The surface this nanobody covers belongs to a bacterial nucleotidyltransferase domain-containing protein. It is mostly helical, with acidic side chains set around exposed aromatic rings, and a strand and loops complete the site. Every structure here is computed, and every change in binding is a prediction rather than a measurement.

Target: MMEKPSDVINEFIWEVKSQLGSHIQQIVLFGSYARNDESEGSDIDILLLVDYSDAEIKEIQYSIYDVAFELEMATGKDISPVIINIEQFRYWKDTLPFYRNIKREGVVLHDTKGV

Starting nanobody: QVQLQESGGGLVQAGGSLTLSCAVSGLTISNYVMGWFRQAPGKEREFVAAIIRSGRSAYYTDSVKGRFTISRDNAKNTVFLQMNSLKPEDTAVYYCAATQGGPRKMLTRADGYIYWGQGTQVTVSS

The two are predicted to dock like this:
């Protein structure tokens, strides 16, 4: 029974790693759950840093959204995945406000390589 | 030349049941999230149900939970909406729709869908 947010997050990680394998370079929790200021109904915001190009991300993203959908229906926890090329994240992380916020407050959940 | 053709609408008494069908040509529904929307006169088109590509999971608007069931038959390239315990408030034109996918919040919005049927009228009398 996956009723705790941490259990749901771990199942999501397991499923996306099962589907994308080594293409998953890093997984980062961000947003209210990373800041520990989540409220009832808060999304679980998860960043997937991948070695896929933007065009490849467009192809694989639908399978990731389906995983999040299935887990939400099973657990009631809304998982909001964001998928970004890891080199693009590294390039913009000190410039773009969204990436900078993730760098500042994100919690690394999985890392096969340094950021 | 994608076509989505709804059927099975009609007049039914409150408490009754109907099964809507959506026959699809020009795409293979196993590669698509399928959804049902409805529009009553003078109201905006509203989300009813969606079913993901695998068919293992579906999402429903609150007012139909426990009464409606979306399903798919990929071999027949057809999507269904079983509507039980119908209420006068369910009276609307029902539309079948398809999209490649997206976050659940986009799947409950009409602008998240690419292909649309022409609609079938469901009228629930009291």
């Amino acid at each position: 029974m996956m009723e705790k947010p941490s259990d749901v997050i771990n199942e999501f990680i397991w499923e996306v790693k099962s589907q994308l394998g080594s293409h998953i370079q890093q997984i980062v929790l961000f947003g209210s759950y990373a800041r520990n200021d989540e409220s009832e109904g808060s999304d679980i915001d998860i960043l997937l840093l991948v070695d896929y190009s933007d065009a490849e991300i467009k192809e694989i993203q639908y399978s990731i959204y389906d995983v999040a959908f299935e887990l939400e229906m099973a657990t009631g926890k809304d998982i909001s995945p964001v998928i970004i090329n890891i080199e693009q994240f590294r390039y913009w992380k000190d410039t773009l406000p969204f990436y900078r916020n993730i760098k500042r407050e994100g919690v690394v959940l999985h890392d096969t390589k340094g950021v | 030349q994608v076509q989505l053709q709804e059927s099975g609408g009609g007049l039914v008494q409150a408490g009754g049941s109907l099964t809507l069908s959506c026959a699809v040509s020009g795409l293979t529904i196993s590669n698509y999230v399928m959804g049902w929307f409805r529009q009553a006169p003078g109201k905006e088109r509203e989300f009813v149900a969606a079913i993901i590509r695998s068919g293992r999971s579906a999402y429903y608007t609150d007012s139909v939970k426990g009464r409606f069931t979306i399903s798919r038959d990929n071999a027949k390239n057809t999507v269904f909406l079983q509507m039980n315990s119908l209420k006068p408030e369910d009276t609307a034109v029902y539309y079948c729709a398809a999209t490649q996918g997206g976050p659940r919040k986009m799947l409950t919005r009409a602008d998240g869908y690419i292909y649309w049927g022409q609609g079938t009228q469901v009228t629930v009398s009291s």

Numbering is sequential along each chain, not by an antibody scheme. Each round mutates the parent, the best nanobody so far, and is compared with it.

## Round 1: positions 54 and 58

Q: What happens in CDR2 with tyrosine in place of Ser54 and isoleucine in place of Ala58?

A: The variant ranks far worse. Ser54 only grazes the target's Glu70, and Ala58 its Phe69 and Met73. Larger side chains may crowd this edge, but the variant has no reliable model to show it.

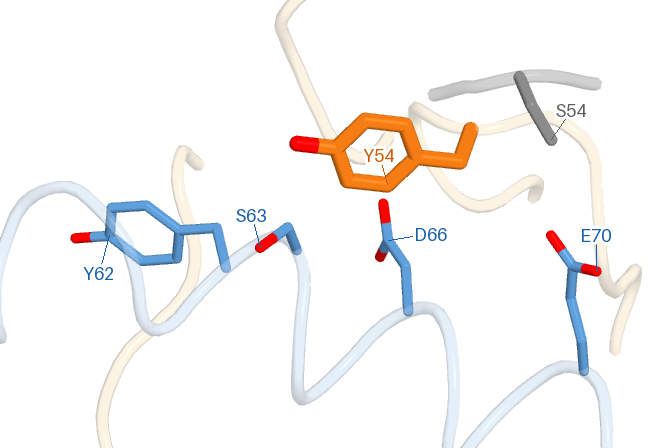
Tyrosine in place of Ser54, overlaid on the parent's pose near target Asp66 and Glu70, with the old side chain gray, the new orange and target residues blue. The close-ups each come from a single predicted structure, whose polar contacts are dashed; only those that persist from model to model count as bonds in the text.

## Round 2: positions 52 and 57

Q: How about lysine in place of Ile52 and methionine in place of Ser57?

A: Predicted affinity is much lower. Both original residues rest against the target's Phe69 and Glu70, and Ile52 also meets its Asp66. Longer side chains may not fit here, though the variant's placement is too uncertain to tell.

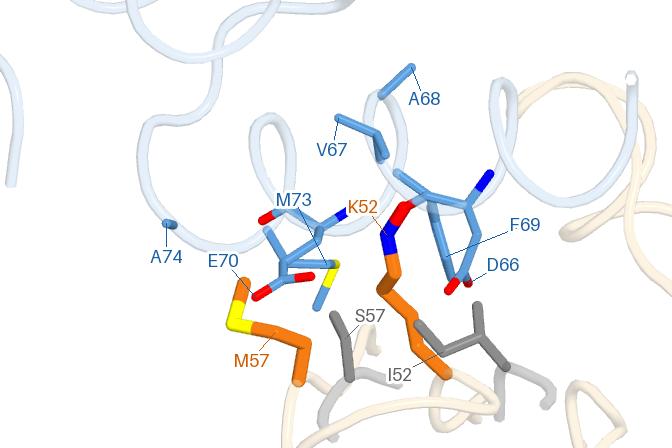
Lysine in place of Ile52 and methionine in place of Ser57, near target Asp66, Phe69 and Glu70.

## Round 3: positions 58 and 101

Q: What comes of valine in place of Ala58 and, in CDR3, asparagine in place of Gly101?

A: This is a far poorer predicted binder, with no dependable pose. Gly101 brushes the target's Tyr62, and Ala58 is similarly peripheral. Either may need to stay small.

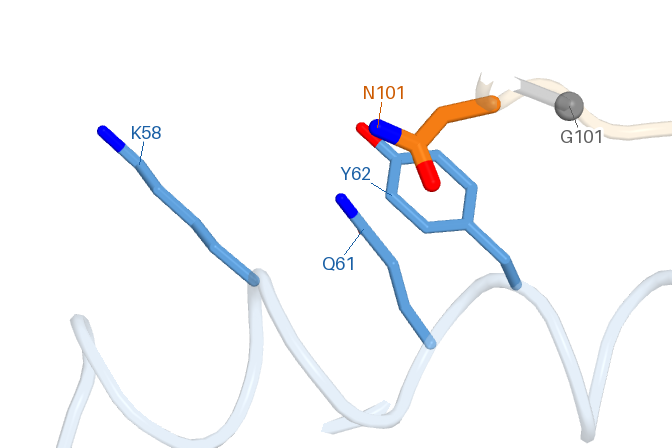
Asparagine in place of Gly101, overlaid on the parent's pose near target Gln61 and Tyr62.

## Round 4: position 100

Q: What does arginine in place of Gln100 do?

A: It is predicted to improve binding. Gln100 lies against the target's Tyr62. Arginine keeps that contact and adds a salt bridge to the target's Glu59, so its reach and positive charge probably explain the gain. This variant becomes the parent.

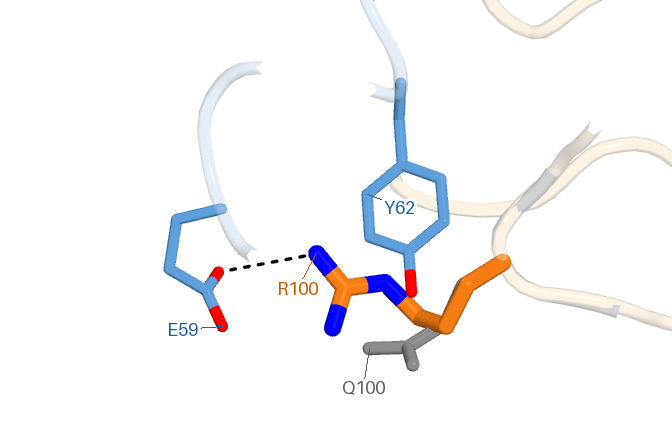
Arginine in place of Gln100, beside target Glu59 and Tyr62.

## Round 5: positions 100 and 103

Q: And tryptophan in place of Arg100, with isoleucine in place of Pro103?

A: The pair is far inferior by the score, and the complex cannot be modelled with confidence. Tryptophan cannot form arginine's salt bridge to the target's Glu59, while the other mutation removes a proline lying against its Tyr65. This round cannot separate their effects.

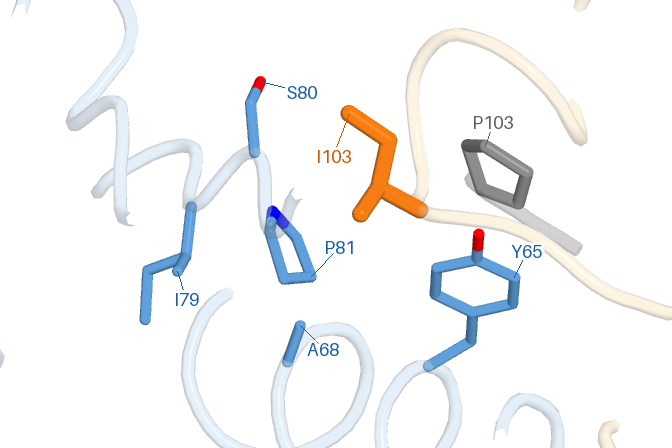
Isoleucine in place of Pro103, near target Tyr65, Ser80 and Pro81.

## Round 6: position 100

Q: How does glycine in place of Arg100 fare?

A: It ranks far worse, and no convincing pose emerges. Glycine has no side chain to reach the target's Glu59 or cover its Tyr62, and it may also loosen CDR3.

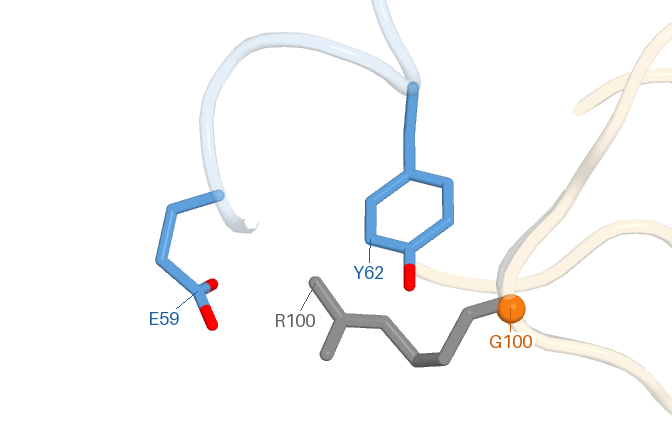
Glycine in place of Arg100, overlaid on the parent's pose beside target Glu59 and Tyr62.

## Round 7: positions 100 and 106

Q: What about glutamine in place of Arg100 and tyrosine in place of Met106?

A: Predicted affinity is far lower. Glutamine gives up the charge that pairs with the target's Glu59, and Met106 has no stable target contact in the parent. Yet the starting nanobody has a defined pose with Gln100 and this variant has none, which suggests that Tyr106 also does harm.

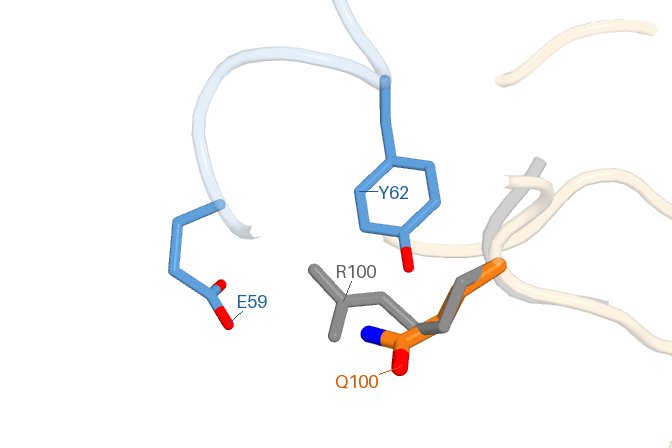
Glutamine in place of Arg100, overlaid on the parent's pose beside target Glu59 and Tyr62.

## Round 8: position 52

Q: What follows from serine in place of Ile52?

A: The mutation is predicted to impair binding greatly. Serine still touches the target's Phe69 and hydrogen-bonds to its Glu70, but lacks isoleucine's packing on Asp66 and Glu70. The nanobody's Ser54 gains a hydrogen bond to that Glu70, and its Arg53 backbone one to Asp66. However, its Arg56 loses a salt bridge to Glu70, while Arg53 and Ser57 leave the target's Tyr62 and Phe69, respectively. New hydrogen bonds apparently cannot replace the nonpolar bulk that seats CDR2.

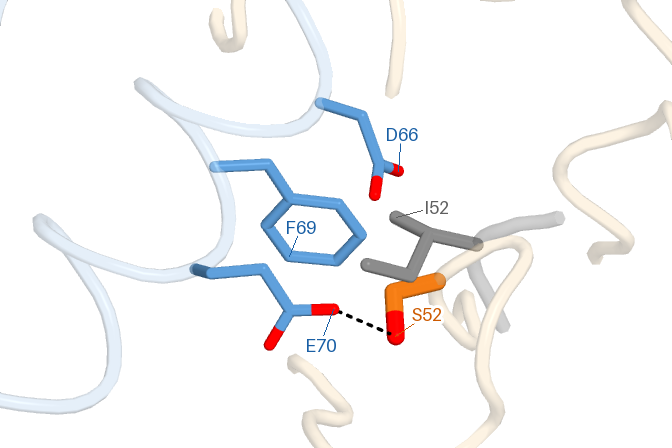
Serine in place of Ile52, beside target Asp66, Phe69 and Glu70.

## Round 9: positions 53 and 101

Q: What do we get with tyrosine in place of Arg53 and tryptophan in place of Gly101?

A: We get a much poorer predicted binder, whose position is unresolved. Arg53 lies on the target's Tyr62 and pairs with its Asp66, a salt bridge tyrosine cannot make. Tryptophan may also crowd that same ring.

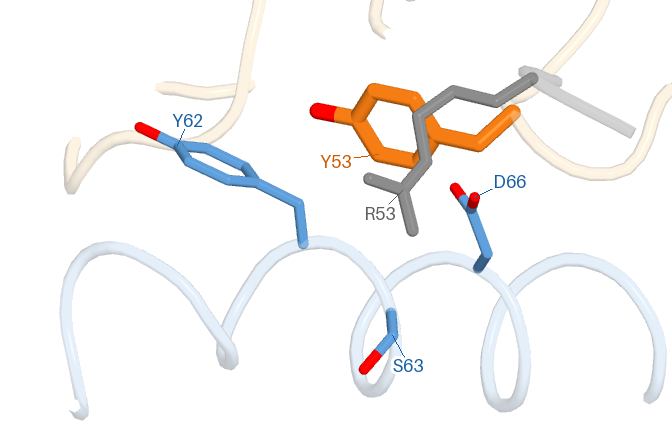
Tyrosine in place of Arg53, overlaid on the parent's pose near target Tyr62 and Asp66.

## Round 10: positions 101 and 107

Q: How do threonine in place of Gly101 and phenylalanine in place of Leu107 compare?

A: By the score they are far inferior, again without a trustworthy pose. Leu107 sits against the target's Phe69, where a rigid ring may fit less well. Every replacement of Gly101 has accompanied a large drop, although always with another mutation.

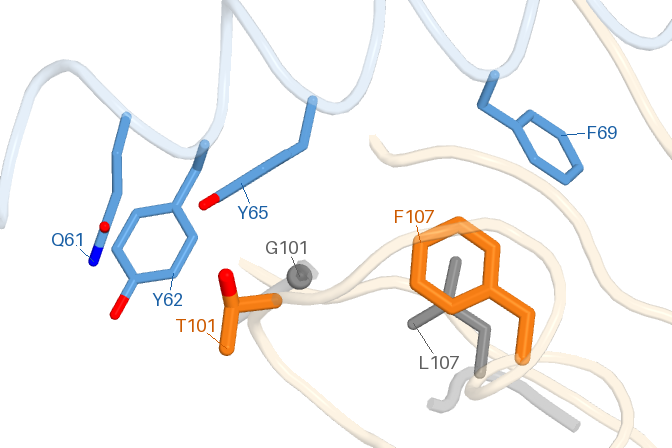
Threonine in place of Gly101 and phenylalanine in place of Leu107, near target Tyr62, Tyr65 and Phe69.

## Round 11: positions 99 and 103

Q: What if isoleucine stands in place of both Thr99 and Pro103?

A: The variant ranks better and becomes the parent. Ile103 keeps proline's contact with the target's Tyr65 and extends to its Ser80 and Pro81, although the nanobody's Arg56 loses packing on target Glu70. Position 99 makes no lasting target contact before or after. The broader packing is a plausible cause, but Ile99 may help indirectly. In hindsight, tryptophan is the likelier problem in round 5.

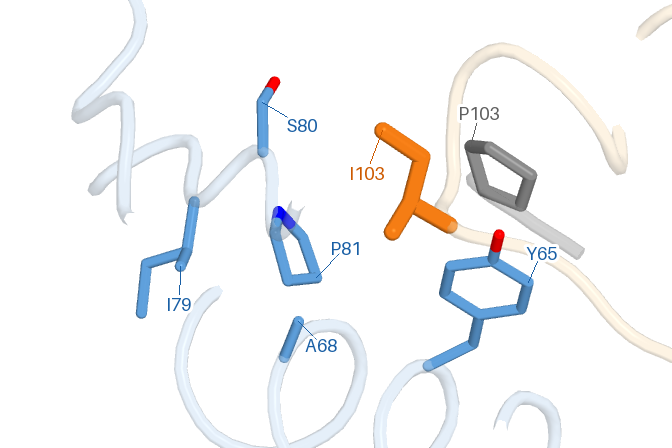
Isoleucine in place of Pro103, beside target Tyr65, Ser80 and Pro81.

## Round 12: positions 105 and 110

Q: What is the effect of arginine in place of Lys105 and serine in place of Ala110?

A: Predicted affinity is about the same, so the parent stays. Arginine preserves lysine's salt bridge to the target's Asp43 and adds a hydrogen bond to its Ser80, while position 110 remains without steady contact. Either positive side chain seems to serve.

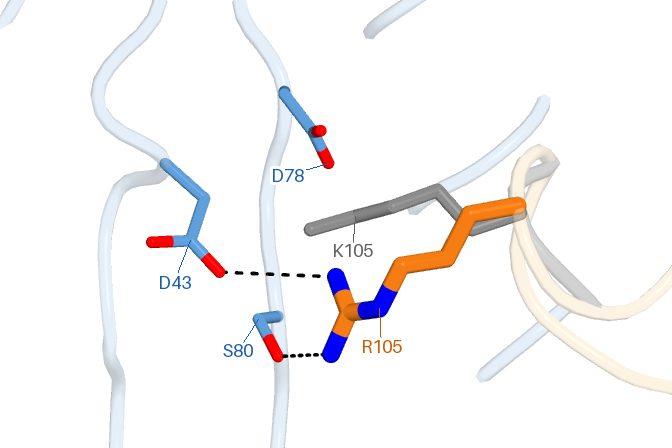
Arginine in place of Lys105, near target Asp43, Asp78 and Ser80.

## Round 13: positions 57 and 102

Q: How about lysine in place of Ser57 and serine in place of Gly102?

A: Together they are predicted to impair binding severely, and no pose is credible. Ser57 nestles against the target's Phe69 and Glu70, and Gly102 skims its Tyr65. Lysine's charge might suit the glutamate, but space or loop flexibility may matter more.

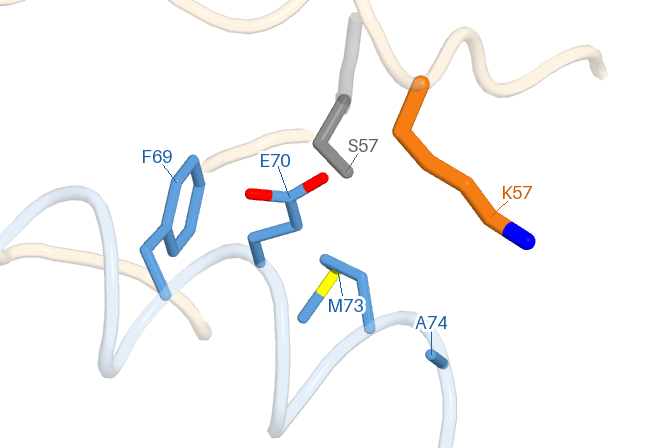
Lysine in place of Ser57, near target Phe69, Glu70 and Met73.

## Round 14: position 104

Q: What changes with proline in place of Arg104?

A: The design ranks worse. Proline retains packing on the target's Phe69 and Glu72 and adds its Met73, but forfeits arginine's salt bridges to Glu72 and Asp78. The nanobody's Ile103 also slips off target Pro81. The lost charge probably matters, and proline may reshape the loop.

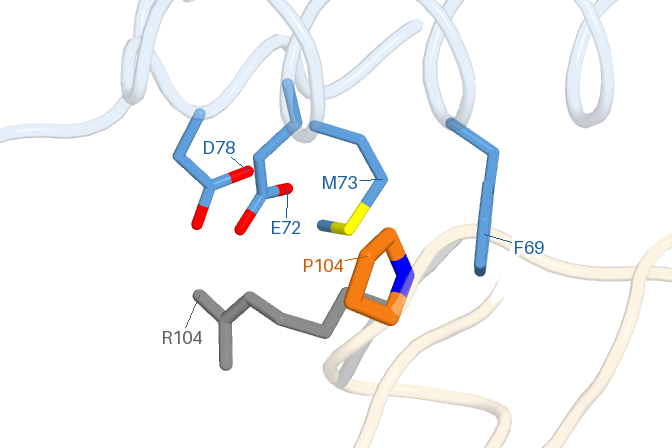
Proline in place of Arg104, near target Phe69, Glu72, Met73 and Asp78.

## Round 15: positions 108 and 110

Q: What results from isoleucine in place of Thr108 and serine in place of Ala110?

A: This variant is superior by the score and is kept. Neither position touches the target consistently, before or after, so contacts do not explain the gain. An effect on CDR3's shape is possible.

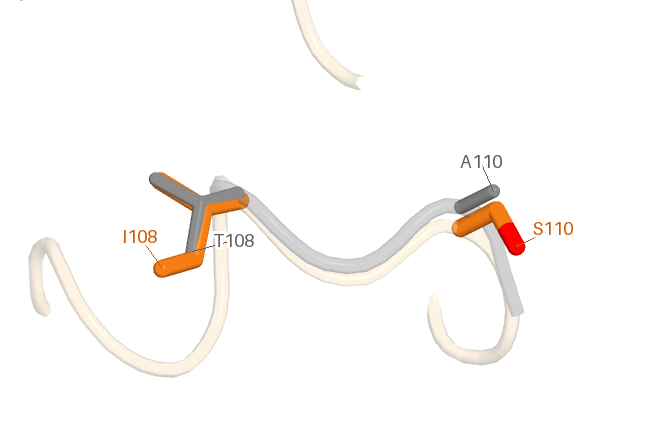
Isoleucine in place of Thr108 and serine in place of Ala110, with no target residue close enough to draw.

## What the predictions favor

The round 15 design is the best overall, a far better predicted binder than the start, with a confidently modelled interface. It carries Ile99, Arg100, Ile103, Ile108 and Ser110.

Final nanobody: QVQLQESGGGLVQAGGSLTLSCAVSGLTISNYVMGWFRQAPGKEREFVAAIIRSGRSAYYTDSVKGRFTISRDNAKNTVFLQMNSLKPEDTAVYYCAAIRGGIRKMLIRSDGYIYWGQGTQVTVSS

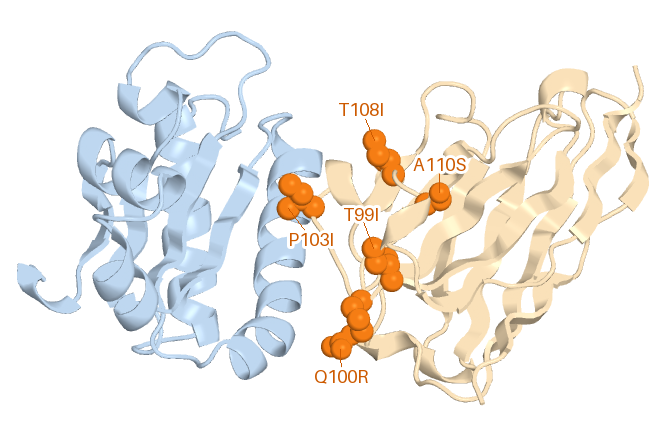
The final complex, with the target pale blue, the nanobody pale orange and the side chains that differ from the start as orange spheres.

The predictions favor long, positive side chains facing the target's acids: the nanobody's Arg53 at Asp66, Arg56 at Glu70, Arg100 at Glu59, Arg104 at Glu72 and Asp78, and Lys105 at Asp43 and Asp78. They also favor nonpolar cover for the target's rings. The nanobody's Ile52, Tyr59 and Leu107 surround target Phe69, while its Ile103 and, in the final model, Met106 lie on target Tyr65.

They argue against shrinking the nanobody's Ile52 to a polar residue or removing the charge at its positions 100 and 104. More tentatively, since the evidence comes from paired mutations, they favor keeping its Ser54, Ser57, Ala58, Gly101 and Gly102 small and avoiding new aromatic bulk at the interface.